The target is segregation and condensation protein B from Lactobacillaceae, part of a bacterial complex that helps organize chromosomes. The site combines several helices with a long loop stretch near the end of the chain.

Target sequence: MNSNLARIEALIYVTGETGISIDQIQKQLNLSLEEVTTLLKQLTFKYQSDDESGLQVINFDQRYQITTKPELNPDLKRLYSDDNHRILTQASLEGLTIIAYNQPITRVEVDDIRGVNSSAIIQKLFKQGLITTAGKSNVAGNPRLYKTTDLFLNLFGLNSLDDLPPMDLDNDLKGE

The starting design is a 63-residue minibinder with two helices: MKRLSLEEYAEEAEKIFKKRFEEALEENGGDFEEVGRQLRPFFYLLQAAYTVLERQEERRRRR

Folding the sequences together gives this model.
Amino acid sequence: MNSNLARIEALIYVTGETGISIDQIQKQLNLSLEEVTTLLKQLTFKYQSDDESGLQVINFDQRYQITTKPELNPDLKRLYSDDNHRILTQASLEGLTIIAYNQPITRVEVDDIRGVNSSAIIQKLFKQGLITTAGKSNVAGNPRLYKTTDLFLNLFGLNSLDDLPPMDLDNDLKGE
Amino acid sequence: MKRLSLEEYAEEAEKIFKKRFEEALEENGGDFEEVGRQLRPFFYLLQAAYTVLERQEERRRRR
């Protein structure tokens, strides 16, 4: 493997959950912005279009990562049953419940409700396909909004969000 | 804005979980163990919501 596509794939793979930015790829491989952008599109499409690959390329917070395809999560759930809680930590479940009850919601709003930084758990939930973007907020900076997915409903055995107890897990700051 | 007490949440969550469990039993031919396995993640999600609410109440008392 000697192509720049393969070199980018290797960099994305080796960085794992941290991911890698376009700027880092440019510097590491001495490639132009146009070259890296074009190759990232090609790599993303290669995985997306290959029904025989279980992997995809995602872009979260300007960082590219290789992860499993979301439709495979039911299969992976059996591997990581209740005896293995590594897929969904308590922090991830807390973040997920906050998003489910308050969607569409920004990361800062999730932080406010949790009282701690939620960047890592939101990235993990997005990578797992349990949340997705829901456009941008109208507030200054136009931050990304998040919502749960159909895969979330499937994983938790719900038919719709109406199956959740009606309650308000709002940010106290918003209620005051 | 209305705030649920921990007791109100626990009561409502229990009712909702029991209802969903009964529905799932019908969907799965009365297979209690399979339904338990399918809904265990939902149980954990409800517990996580309780923890969030409990933590919010503690923060309010310290302020």

The binder's first helix lies against target P165, P166 and M167 in that loop. Its second runs past target F156, T97 and E94 and ends near D172. Throughout, residues numbered up to 63 are the binder's, and higher numbers are the target's. All structures and outcomes here come from a predictive model rather than measurement, so real binding may differ. Each mutant is built on the current lead and compared with it.

What happens when Y9F and F42Y move a hydroxyl from one helix to the other?

Result: Computed binding goes down sharply. In the starting design, Y9 rests on target P165 and M167, and F42 on L158. The model cannot place the mutant reliably, so there are no new contacts to explain the loss.

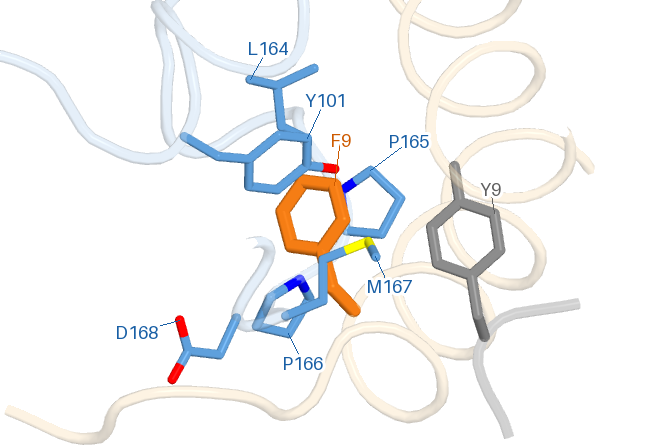
Y9F, with the mutant laid onto the starting pose near target Y101 and P165 to D168; close-ups show the old side chain in gray, the new in orange and the target in blue. In every panel, a dashed line is a polar contact in that particular model; only those that persist from model to model count as bonds in the text.

How does the design respond to A13S and A48G?

Result: Computed binding goes down. Position 13 only grazes target P165 either way. A48 sits against L93 and E94, while G48 makes only faint contact with its surroundings. Losing that methyl group, along with glycine's tendency to loosen helices, is a plausible cause.

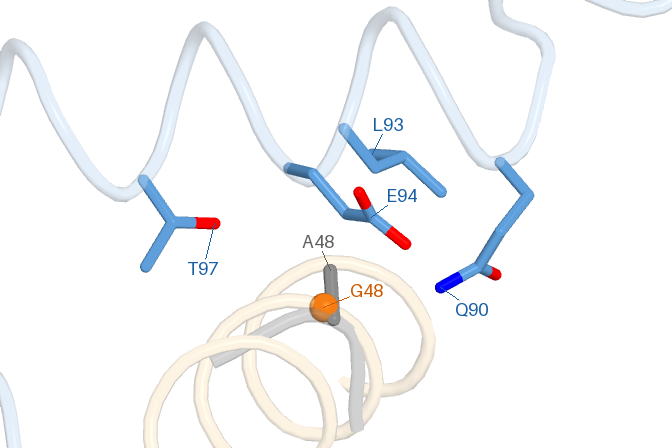
A48G beside target Q90, L93, E94 and T97.

What comes of replacing two arginines through R3K and R20I?

Result: Computed binding stays about level. Position 3, in the opening loop, loses its salt bridge to target D172. Position 20 trades a hydrogen bond to the G157 backbone for contact with D163. Neither polar link appears essential.

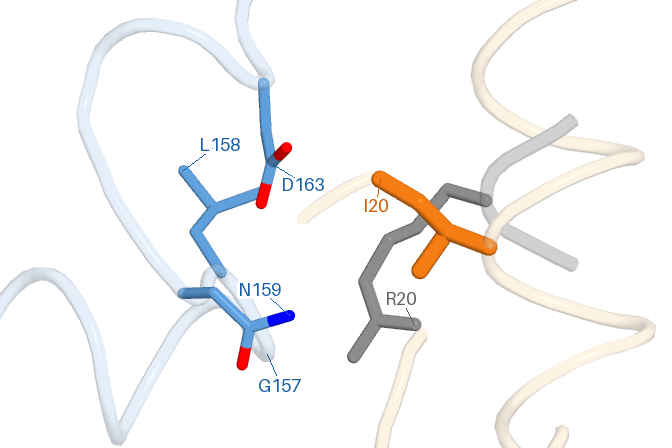
R20I near target G157, L158, N159 and D163.

What about R3L, A13V and F42Y together?

Result: There is a large drop in computed binding. L3 leans on target M167 and D168, V13 still only brushes P165, and both R3 and R60 lose their salt bridges to D172. Y42 touches F156 and L158 and hydrogen-bonds to the D163 backbone. Even so, both mutants with Y42 fall steeply, suggesting that a hydroxyl is a poor fit among these nonpolar side chains.

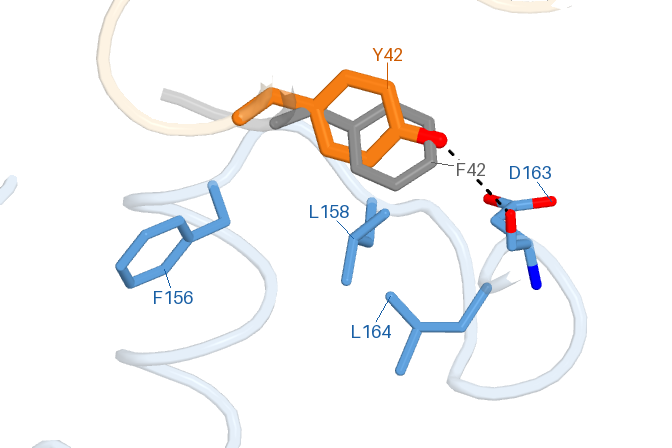
F42Y among target F156, L158, D163 and L164.

Where do Y9F, T51R and L53Y take the design?

Result: Computed binding goes up, and this mutant becomes the current lead. F9 adds target P166 to its contacts with P165 and M167. T51 hardly reaches the target, but the longer R51 hydrogen-bonds to Q90 and forms a salt bridge with E94. Y53 settles against M167, which leucine only skims. Any of the three could contribute, and Y9F now looks less likely to explain the first mutant's fall.

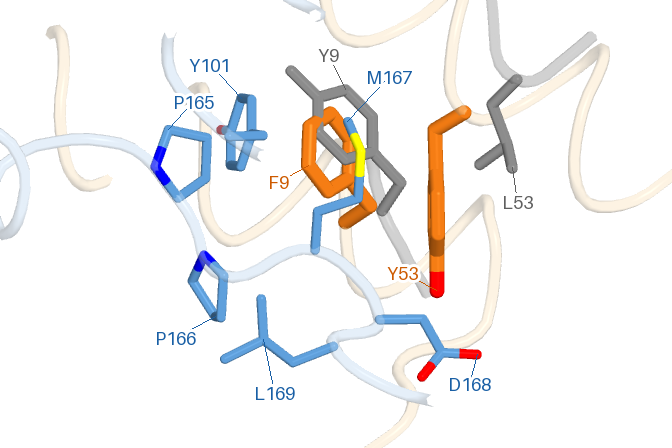
Y9F and L53Y around target Y101 and P165 to L169.

What is the effect of F9Y, R55K and R59Y?

Result: The change sends computed binding down. Y9 keeps the loop contacts and adds a hydrogen bond to target Y101, while K55 preserves the salt bridge to E94. The clearest loss is at position 59, where arginine bonds to the backbone of D112 and I113 and tyrosine finds no stable partner.

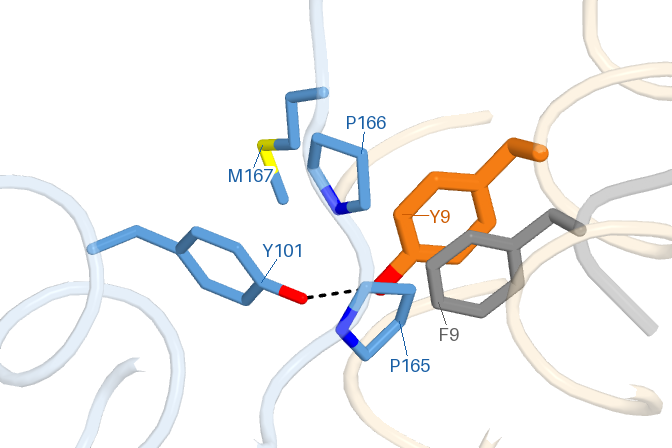
F9Y next to target Y101, P165, P166 and M167.

How do P41K and R59F fare?

Result: Computed binding falls. K41 keeps proline's contact with target F156 and adds L155, but F59 loses the backbone hydrogen bonds. Both aromatic replacements at 59 appear in losing mutants, which suggests that this spot favors a long, flexible hydrogen-bond donor.

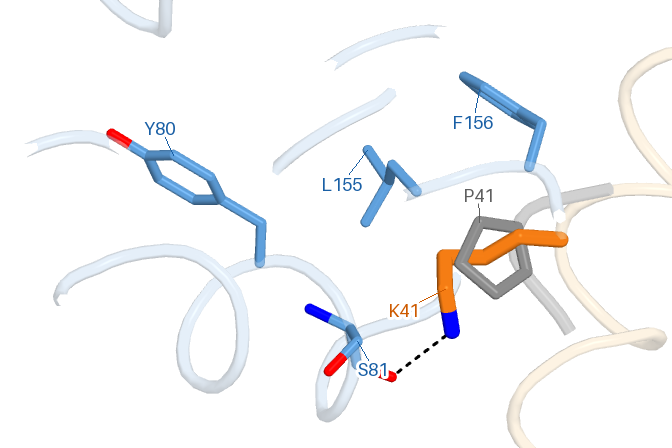
P41K near target Y80, S81, L155 and F156.

What do M1W, A49M and R55F do?

Result: They take computed binding down. Position 1 has no lasting target contact before or after. M49 reaches target T97, Y101, L164, P165 and M167, far more than alanine does. F55, however, gives up the E94 salt bridge and lies against R114. The lost charge pair may outweigh the extra packing, or methionine may fit poorly.

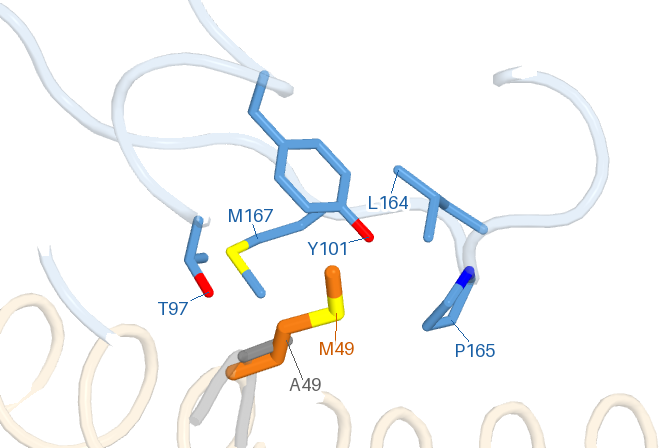
A49M among target T97, Y101, L164, P165 and M167.

What follows from M1L, R40H and F42V?

Result: Computed binding goes down steeply. L1 stays clear of the target, and H40 loses arginine's hydrogen bond to the S81 backbone. V42 touches F156 instead of L158. Valine is short and less suited to a helix, so it may support this corner poorly, though the three effects cannot be separated.

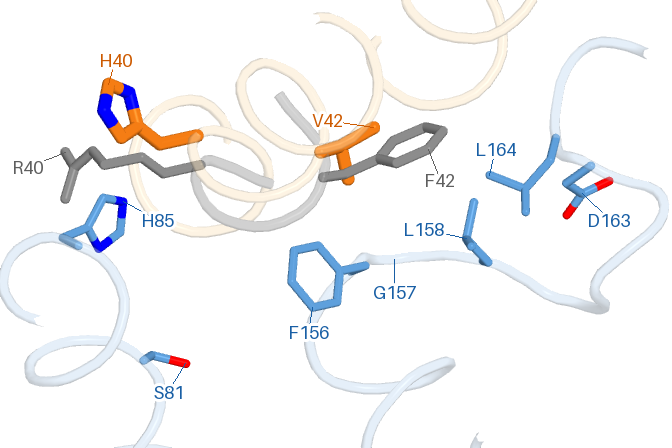
F42V and R40H with target S81, H85, F156 to L158, D163 and L164.

How does the first helix take F9S and E12T?

Result: Down goes computed binding. The F9 ring covers target P165, P166 and M167, whereas serine just grazes P166. T12 comes closer to P165 than glutamate does, but that probably cannot replace a broad nonpolar face against the prolines.

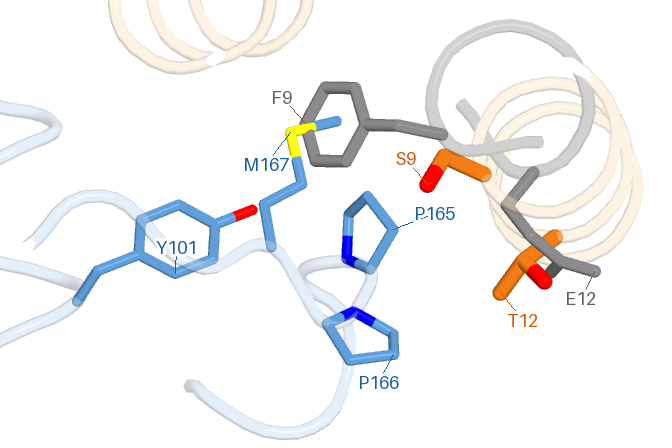
F9S and E12T beside target Y101, P165, P166 and M167.

What happens with F42L and A49I?

Result: Computed binding rises, and both mutations join the current lead. L42 only lightly touches target F156 and L158, so its contacts show no obvious advantage over phenylalanine. I49 fits against T97, Y101 and P165, where alanine has little reach, and nearby V52 gains contact with T97. Filling the space between the target's helix and loop is the likeliest explanation.

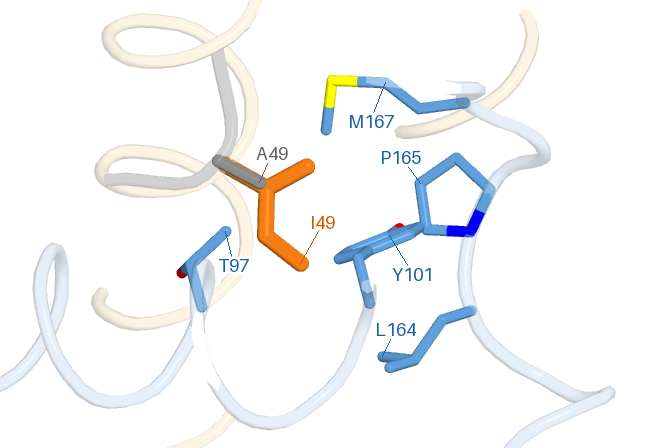
A49I with target T97, Y101, L164, P165 and M167.

What difference do I49L and R60K make?

Result: Computed binding goes down. Neither residue at 60 holds a stable target contact. L49 retains isoleucine's partners and adds L169, while V52 loses T97. These shifts do not clearly explain the decline, though the space may suit isoleucine's branching better than the shape of leucine or methionine.

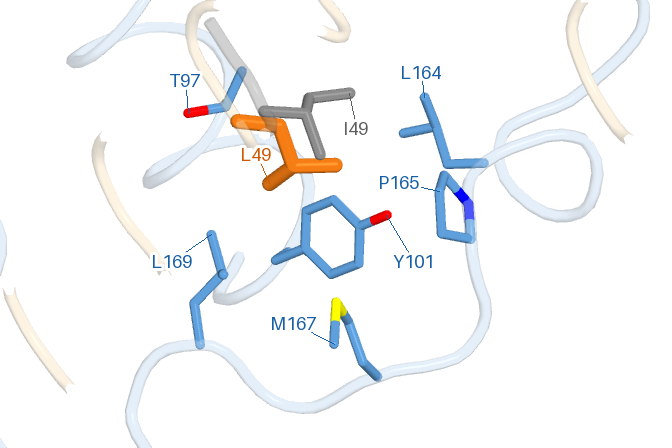
I49L among target T97, Y101, L164, P165, M167 and L169.

How do F9Q and L46I play out?

Result: The drop in computed binding is large. Q9 keeps target M167 but loses P165, and I46 also lets go of P165, which leucine touches. Together with the serine mutant, this suggests that a polar side chain is a poor substitute for the ring at 9, although L46I may share the blame.

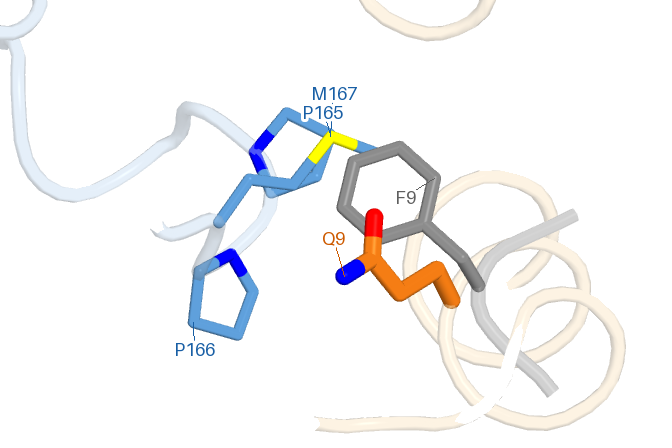
F9Q next to target P165, P166 and M167.

What do A13L and Q56S bring?

Result: Computed binding goes up, making this mutant the current lead. L13 reaches firmly onto target P165, which alanine, serine and valine only brush in the direct comparisons. S56 keeps a hydrogen bond to D172 but gives up glutamine's bond to the D168 backbone and its contact with L169. Meanwhile, L46 and I49 leave P165, and I49 gains L164. Leucine's reach may drive the gain, but neither mutation is tested alone.

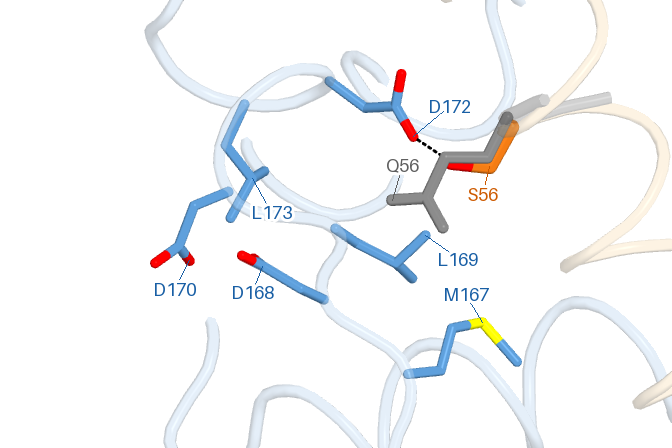
Q56S near target M167 to D170, D172 and L173.

What is the outcome of M1S and R40Q?

Result: Computed binding is essentially unchanged, and the current lead stays. Neither position has a persistent target contact before or after, so there is little at the interface to alter.

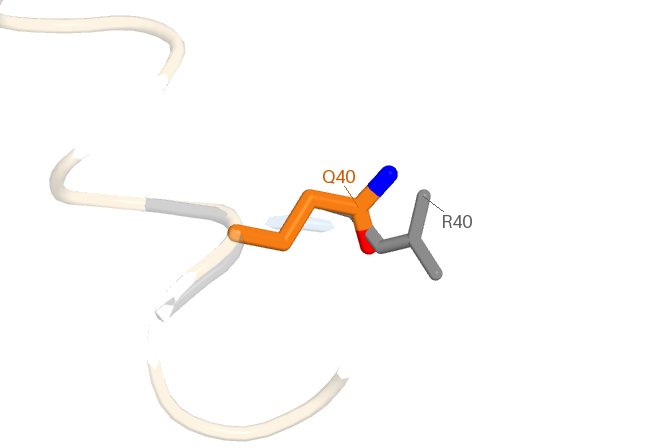
R40Q, with no target residue close enough to draw.

And what of E12Q, R20K and R40Q?

Result: Computed binding holds about steady, so these mutations are not kept. Q12 rests on target P165 as glutamate does, and Q40 just reaches S81. K20 gains a hydrogen bond to the G157 backbone and a salt bridge with D163. These bring no clear benefit, perhaps because water competes for such polar groups.

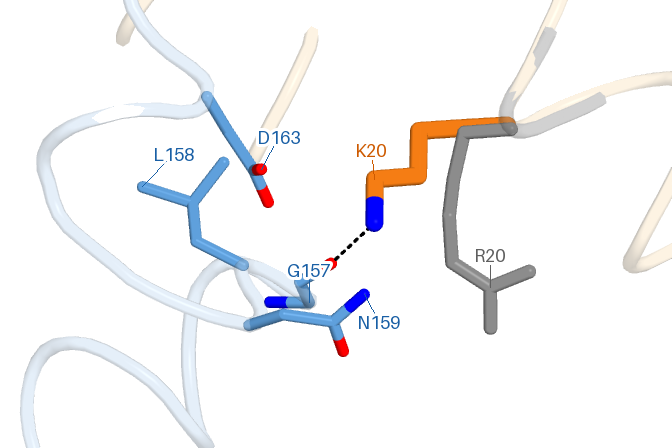
R20K beside target G157, L158, N159 and D163.

The best design overall carries Y9F, A13L, F42L, A49I, T51R, L53Y and Q56S. Its computed binding is far above that of the start, and its interface is predicted with confidence.

Final sequence: MKRLSLEEFAEELEKIFKKRFEEALEENGGDFEEVGRQLRPLFYLLQAIYRVYERSEERRRRR

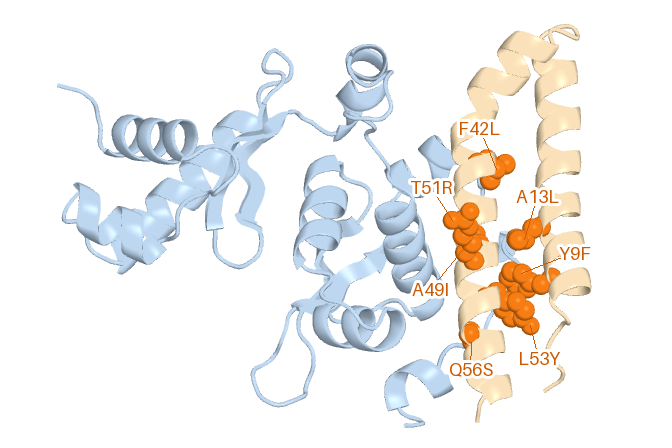
The whole final complex, with the target in pale blue, the binder in pale orange and the side chains that differ from the start as orange spheres.

So what does this target want? Since mutations always come in groups, the preferences at single positions are inferences. The predictions favor nonpolar cover for the target's loop: F9, L13 and I16 gather around P165, with E12 alongside, and Y53 lies on M167. Along the binder's second helix, they favor P41 and L45 against target F156, alanine at 48 against L93 and E94, and isoleucine at 49 against T97, Y101 and L164. V52 spans the target's helix and loop, and leucine does well at 42 despite little direct contact.

Toward the binder's end, the predictions favor polar and positive side chains. R55 pairs with target E94, S56 bonds to D172, R59 engages both D172 and the I113 backbone, and R63 meets E176. R51 arrives in a winning mutant, but its bonds are not among the final design's main contacts. Positions 1, 20 and 40 appear tolerant.

The predictions disfavor mutants with serine or glutamine at 9, tyrosine or valine at 42, glycine at 48, or aromatic rings replacing the arginines at 55 and 59. They also caution against simply adding contacts, since Y42, M49 and L49 each touch more of the target in mutants whose computed binding goes down.